Target, the transcriptional regulator MraZ from Shewanella putrefaciens: MFRGASAINLDTKGRIAIPVRYREPLQLEHQGRIVITVDIQSACLLLYPIHEWELIEAKLLKLSDTDKTQRSLKRLLLGYAHEVELDGNGRILLPPPLRQYANLDKRIMLVGQLNKFELWDEQAWLQQIDECQETIRSEELANNERLADFSL

Starting design, a minibinder of 90 residues: MSYEIKITYLDDGDVIIQIHFEDENGKKFLLEVPVEEEDKVDNYEELAEKIAEEFEEELESGLPEYQLRGFKDENGNVEFNMPVPESLLQ

In silico complex, binder last:
């Protein structure tokens, strides 16, 4: 499972180097295949190892094509979806539309999210962390029904 | 702290510098520094040694930026990926 944030760079050719610790698991368990798409709530990208993406596709297949919200979700996630492959040196190419969507500059944060990654512009990530902290400070955890029994 | 340098020359002209540090307690740090063809230098071994020395000093200083940018894996090893400092490019 993927955890923590890794500061990496976008090279002049639009590639990023996947952290060394992830290269072997991705090659062995997912044939080096990754699907990149957009997040719907934040200006970041989602990177799914191919077999995790297949689980997402199965969920998307069950959504209604006539419900406006469900159709919009499918259009965004599938319409932006691009399969890329780790090259022999652990790099992947980020397609230009995806780089534009997340407003990526040279400094990038790759954030592990258990079964997938988020990819952020570094400055946007730092701002997002501040916003996450403010959200938690402004709300008692016990008031959220799904968090009422959560403890560290 | 000790370190070992590995330099990989890629077919597209890029170079990957990897520096493996180990402290006295056996804790390991990996610094990966990609060097694009456009930033090529005359002596990658010399560049890698300068990077290693600067990074070792930053690790020992305990700068907060390292604490935020380094990733600790399941085994307690730490990984960084950083660009070549422009002051070290020719």
């Amino acid at each position: 499972m993927f955890r923590g944030a890794s500061a990496i760079n976008l090279d002049t050719k639009g590639r990023i180097a996947i952290p060394v610790r992830y290269r072997e698991p991705l090659q062995l368990e997912h044939q080096g295949r990754i699907v990149i798409t957009v997040d719907i709530q934040s200006a970041c990208l989602l990177l799914y190892p191919i077999h995790e993406w297949e689980l997402i596709e199965a969920k998307l297949l069950k959504l209604s094509d006539t419900d406006k919200t469900q159709r919009s979700l499918k259009r965004l996630l599938l319409g932006y979806a691009h399969e890329v492959e780790l090259d022999g040196n652990g790099r992947i190419l980020l397609p230009p539309p995806l780089r534009q969507y997340a407003n990526l500059d040279k400094r990038i944060m790759l954030v592990g999210q258990l079964n997938k990654f988020e990819l952020w512009d570094e400055q946007a990530w730092l701002q997002q962390i501040d916003e996450c902290q403010e959200t938690i400070r402004s709300e008692e955890l016990a008031n959220n029904e799904r968090l009422a029994d959560f403890s560290l | 702290m000790s370190y070992e340098i590995k330099i990989t020359y890629l077919d597209d002209g890029d170079v990957i510098i990897q520096i493996h540090f180990e402290d006295e307690n056996g804790k390991k740090f990996l610094l990966e520094v990609p060097v694009e063809e456009e930033d090529k230098v005359d002596n990658y071994e010399e560049l890698a040694e300068k990077i290693a020395e600067e990074f070792e000093e930053e690790l020992e200083s305990g700068l907060p930026e390292y604490q935020l940018r380094g990733f600790k894996d399941e085994n307690g090893n730490v990984e960084f990926n950083m660009p070549v400092p422009e002051s070290l490019l020719q």

The site on MraZ is rich in positive charge, and the starting binder meets it with acidic side chains. Binder Asp12 and Asp14 form salt bridges with target Arg15 and Arg91, while binder Glu32, Glu74 and Glu79 pair with target Arg23, Arg3 and Arg21, respectively. Among these charges, target Ala7, Ile8, Pro19 and Val20 offer nonpolar surface.

Every structure and outcome here reflects a computed picture of the interface, and none comes from an experiment. Each step makes substitutions in the running best, initially the starting design, and is compared with it.

## Step 1: Positions 36 and 81

What happens with E36R in a binder loop and N81I in its fifth strand?

Predicted binding is reduced, and the starting design stays. Binder Glu36 hydrogen-bonds to target Thr12 and lies near the like-charged Asp11, while binder Asn81 rests against target Ile8. Arginine might seem a good partner for aspartate, and isoleucine for a nonpolar patch, yet the variant cannot be placed reliably on the target. Losing the Thr12 hydrogen bonds is one possible cause, but either substitution could be responsible.

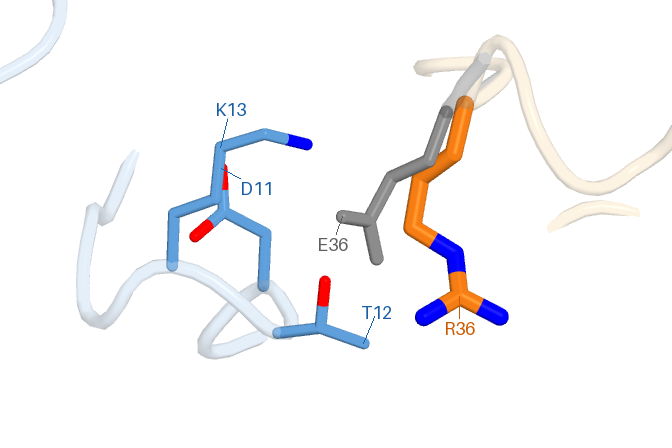
E36R overlaid on the earlier pose, with the old side chain gray, the new one orange, and target Asp11, Thr12 and Lys13 blue. These views use one predicted model apiece and draw its polar contacts as dashes; a bond that most other predictions lack is treated as absent in the text.

## Step 2: Position 34

How does the binder respond to P34N in its third strand?

The substitution is predicted to improve binding and is carried forward. Binder Pro34 has no lasting contact with the target, and Asn34 only grazes target Asp11 and Arg91. Proline lacks the backbone NH that strands use to pair with each other, so the benefit may come from a more regular strand as well as from those faint contacts.

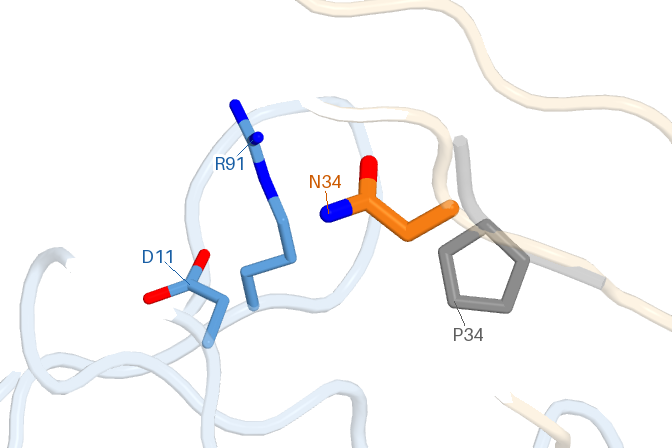
P34N beside target Asp11 and Arg91.

## Step 3: Positions 2, 34, 69 and 70

What follows from combining S2E, N34E, R69F and G70R?

Predicted binding is greatly reduced, so the set is dropped. In the running best, binder Arg69 in the second helix lies against target Ala7 and forms a salt bridge with Glu122, which phenylalanine cannot do. N34E would also bring a negative charge near target Asp11, while binder Ser2 and Gly70 have no regular contacts to lose. The variant has no dependable pose, so these explanations remain inferences.

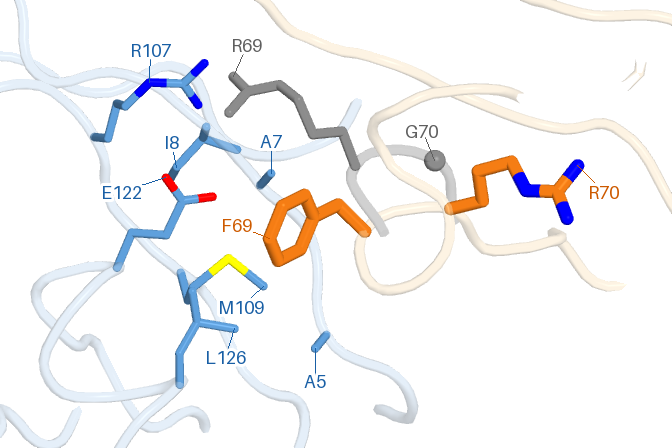
R69F and G70R overlaid on the earlier pose, with target residues including Ala7, Arg107 and Glu122.

## Step 4: Positions 54 and 81

What do E54H in the first helix and N81Q in the fifth strand do together?

They are predicted to improve binding, and both enter the running best. Binder position 54 stays off the target with either residue. Binder Gln81 keeps the contact with target Ile8 and adds a hydrogen bond to the backbone of Ala17. Glutamine carries the same amide as asparagine on a chain one carbon longer, so extra reach is a plausible explanation, although N81Q is not tested alone.

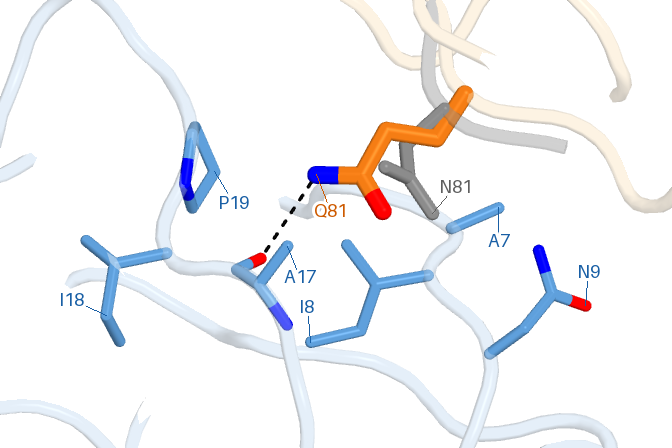
N81Q among target residues including Ile8, Ala17 and Pro19.

## Step 5: Positions 69 and 79

How does the design fare with R69H and E79K?

This pair is predicted to impair binding severely and is not kept. Binder Glu79, in the fifth strand, sits against target Pro19 and Val20, hydrogen-bonds to the backbone of Val20 and Arg21, and pairs with the charge of Arg21. Lysine would bring a positive charge into that setting. At binder position 69, a shorter and mostly neutral histidine is unlikely to preserve the bridge to target Glu122. No trustworthy pose emerges to show which change matters more.

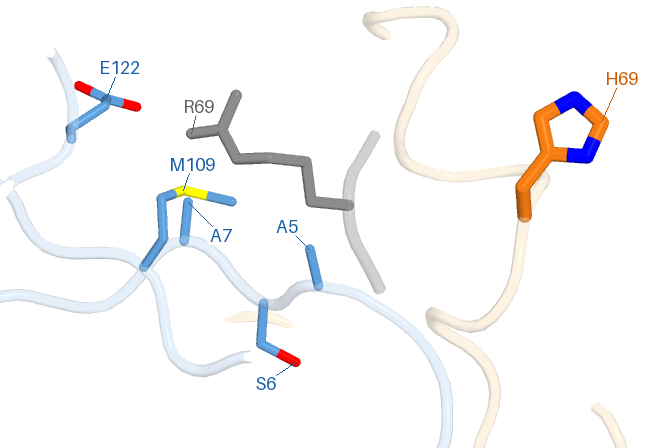
R69H overlaid on the earlier pose, near target Ala7, Met109 and Glu122.

## Step 6: Positions 12, 30, 36 and 69

What is the effect of D12G, L30A, E36L and R69Q?

Predicted binding is sharply reduced, and the running best stands. The set removes the charges that link binder Asp12 to target Arg15 and Arg91, binder Glu36 to target Lys13, and binder Arg69 to target Glu122. It also shortens binder Leu30, which touches target Val20. The variant's placement is uncertain, plausibly because so much of the interface is disturbed at once.

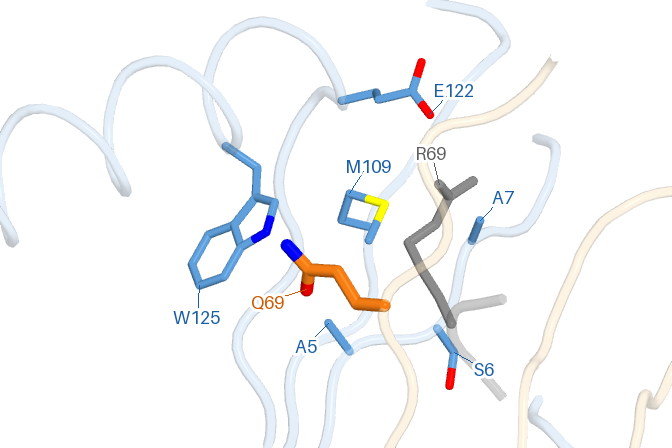
R69Q with target residues including Ala7, Glu122 and Trp125.

## Step 7: Positions 32 and 79

What happens when E32M accompanies E79K?

Together they are predicted to impair binding greatly, and neither is retained. Methionine cannot replace the salt bridge from binder Glu32, in the third strand, to target Arg23. Binder Lys79 would meanwhile face target Arg21 with a like charge. Both variants containing E79K lack a reliable pose, which casts suspicion on the charge reversal without isolating it.

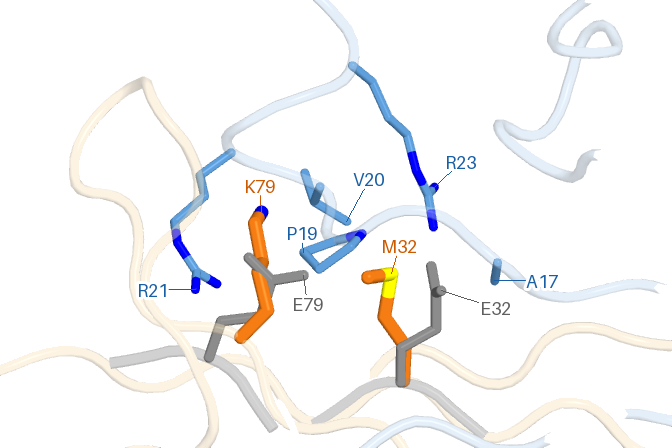
E79K and E32M overlaid on the earlier pose, near target Val20, Arg21 and Arg23.

## Step 8: Positions 29, 71, 75 and 78

Where do F29Y, F71Y, N75Y and V78S take the design?

Predicted binding is improved, and all four are carried forward. Only binder position 71, in the fourth strand, consistently meets the target: Phe71 lies against target Arg3, Gly4 and Arg21, whereas Tyr71 here retains just Arg21. Tyrosine preserves an aromatic face for that arginine and adds a hydroxyl suited to polar surroundings, but the contacts do not explain the gain.

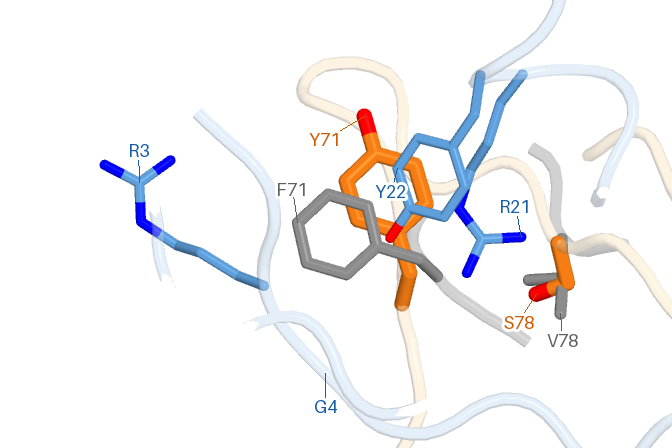
F71Y and V78S with target Arg3, Gly4, Arg21 and Tyr22.

## Step 9: Positions 39 and 63

What comes of the loop substitutions D39E and L63N?

The pair is predicted to improve binding and joins the running best. Neither binder position holds a contact with the target before or after. One substitution lengthens an acid and the other makes a nonpolar side chain polar, so an effect on loop shape is conceivable, though the contacts offer no explanation.

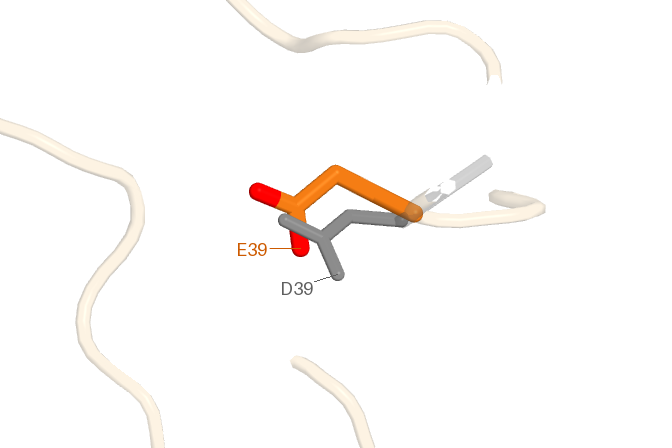
D39E, with no target residue near enough to draw.

## Step 10: Position 66

What does Y66V do in the second helix?

Predicted binding is essentially unchanged, so the running best keeps Tyr66. Neither the large ring nor the smaller valine engages the target. Nearby, binder Arg69 gains a hydrogen bond from its backbone to that of target Ala7, showing that an added contact need not bring an overall gain.

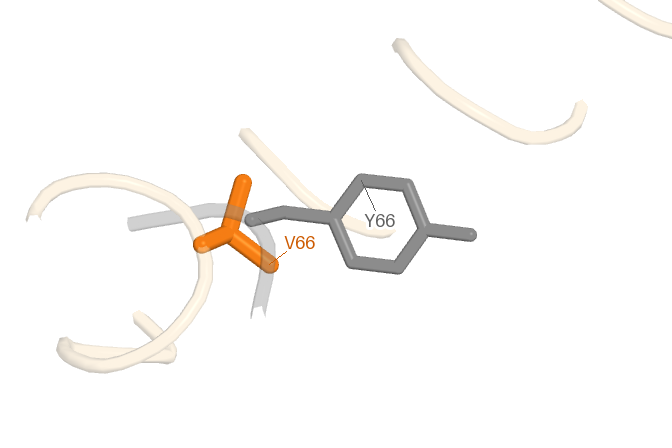
Y66V, with no target residue in drawing range.

## Step 11: Positions 58 and 59

How do E58K and L59I in the first helix affect the design?

They leave predicted binding about the same and are not adopted. Both binder positions remain outside the interface. A glutamate-to-lysine reversal appears tolerable here, probably because binder Glu58 has no partner on the target.

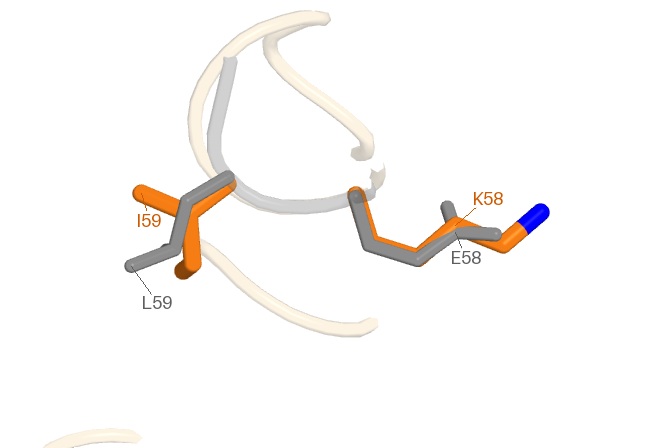
E58K and L59I, with no target residue close enough to show.

## Step 12: Positions 27 and 59

What if L59I is paired with K27L?

Again predicted binding is about unchanged, and the running best stays. Binder position 27 belongs to the same strand as Leu30 and Glu32, but neither lysine nor leucine there makes a lasting target contact. Binder position 59 likewise remains uninvolved.

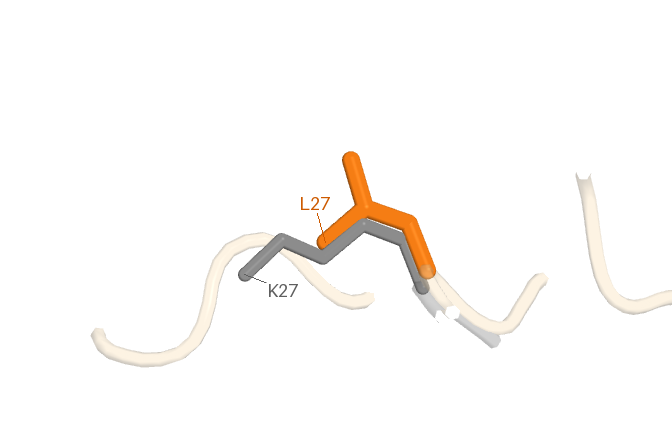
K27L, with the target too distant to draw.

## Step 13: Positions 24, 34, 71 and 79

What results from E24S, N34A, Y71F and E79Q?

Predicted binding is much reduced, and the set is discarded. Binder Gln79 only brushes target Val20, losing both the salt bridge to Arg21 and the hydrogen bonds to the target backbone. Glutamine is close to glutamate in size, which suggests that the charge matters.

Other changes could contribute. Binder Ala34 loses the light touch on target Asp11 and Arg91, and binder Ile16 leaves target Asn89. Binder Phe71 meets target Ser6, Pro19 and Arg21, where Tyr71 in the running best meets Gly4 and Arg21. Binder position 24 stays out of contact.

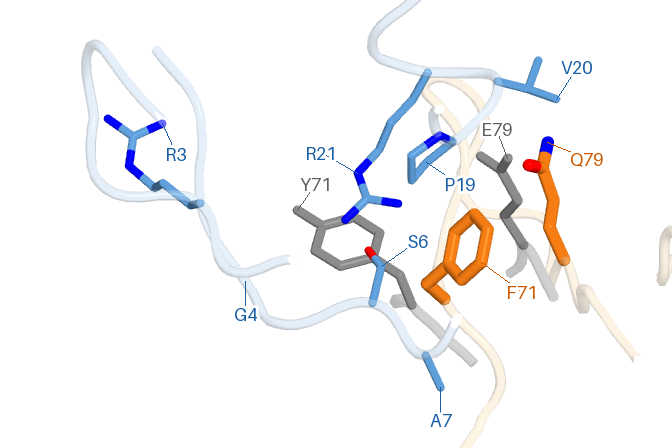
Y71F and E79Q with target residues including Ser6, Pro19, Val20 and Arg21.

## Step 14: Positions 29, 71, 79 and 81

How does the combination of Y29F, Y71F, E79D and Q81V fare?

It is predicted to impair binding greatly and is set aside. Binder Asp79 keeps the salt bridge to target Arg21 and the backbone hydrogen bonds, but leans on Arg21 instead of Pro19 and Val20. Binder Val81 touches target Pro19, giving up Ile8 and the hydrogen bond to Ala17.

Binder Phe71 loses steady contact, position 29 still has none, and binder Arg69 parts from target Glu122 and Arg107. Keeping an acid at position 79 is therefore not enough in this combination.

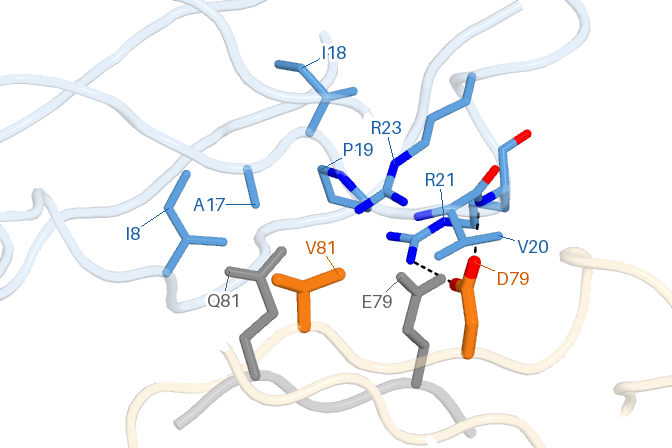
Q81V and E79D with target residues including Ile8, Ala17, Pro19 and Arg21.

## Step 15: Positions 30 and 81

What do the chemically conservative L30I and Q81N do?

Predicted binding is strongly reduced, so the running best retains Leu30 and Gln81. Binder Ile30, which branches closer to the backbone than leucine, loses the contact with target Val20. Binder Asn81 still touches target Ile8 but no longer hydrogen-bonds to Ala17. This fits the idea of reach from step 4, although the two losses cannot be weighed separately.

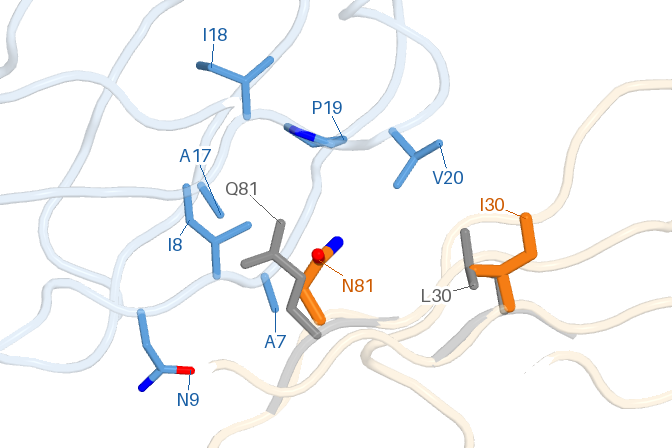
Q81N and L30I with target residues including Ile8, Ala17 and Val20.

## Step 16: Positions 56 and 68

What happens with E56I in the first helix and L68S in the second?

Predicted binding is roughly unchanged, and neither is kept. These substitutions shift polarity in opposite directions, but neither the old nor the new side chains engage the target, which may be why they are tolerated.

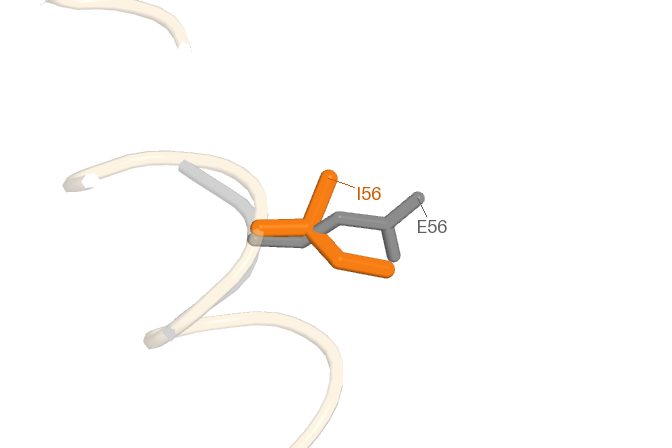
E56I, with no target residue close enough to appear.

## Step 17: Positions 27 and 64

How does the design respond to K27L with P64K?

The pair leaves predicted binding much as it is, and the running best is retained. In effect, a positive charge moves from the binder's third strand to its second helix, between positions that have no persistent target contact in either design.

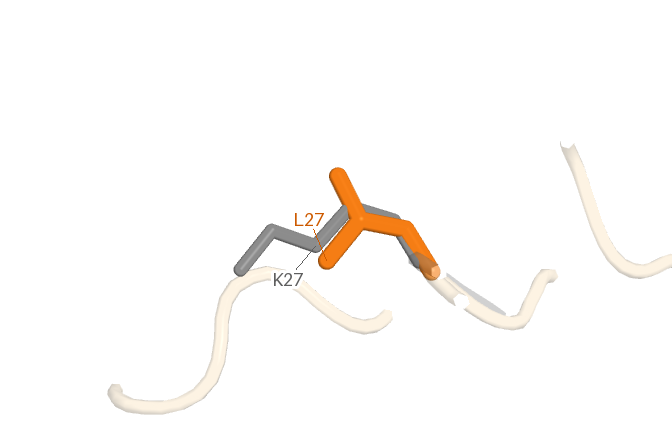
K27L, with no target residue near enough to include.

## The overall best and what the target favors

The overall best is the design from step 9: MSYEIKITYLDDGDVIIQIHFEDENGKKYLLEVNVEEEEKVDNYEELAEKIAEHFEEELESGNPEYQLRGYKDEYGNSEFQMPVPESLLQ

It carries F29Y, P34N, D39E, E54H, L63N, F71Y, N75Y, V78S and N81Q. Its predicted binding is greatly improved over the start, and its interface is modelled with confidence.

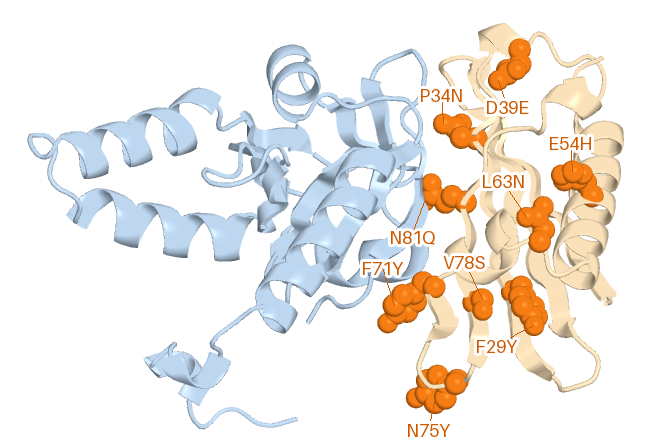
The whole final complex, with the target pale blue, the binder pale orange, and side chains that differ from the start as orange spheres.

The predictions favor an acidic binder face matched to the target's basic residues. Binder Asp12 and Asp14 pair with target Arg15 and Arg91, and binder Asp14, Glu36 and Glu38 with target Lys13. Binder Glu32 meets target Arg23, and binder Glu65 meets target Arg107. Binder Glu79 appears central, combining a salt bridge to target Arg21 with backbone hydrogen bonds and packing. Binder Arg69 supplies the opposite charge for target Glu122.

Around these charges, the predictions favor binder Gln81 to reach the backbone of target Ala17, binder Leu30 against target Val20, and an aromatic residue at binder position 71 beside target Arg21. Binder Leu10 and Ile16 rest on target Asn89, and asparagine is preferred to proline at binder position 34.

The predictions argue against neutralizing or reversing the paired charges, replacing Arg69, or shortening or reshaping the side chains at binder positions 30, 79 and 81, though each warning rests on combined substitutions. Positions off the interface, such as binder 27, 56, 58, 59, 64, 66 and 68, appear to leave more freedom.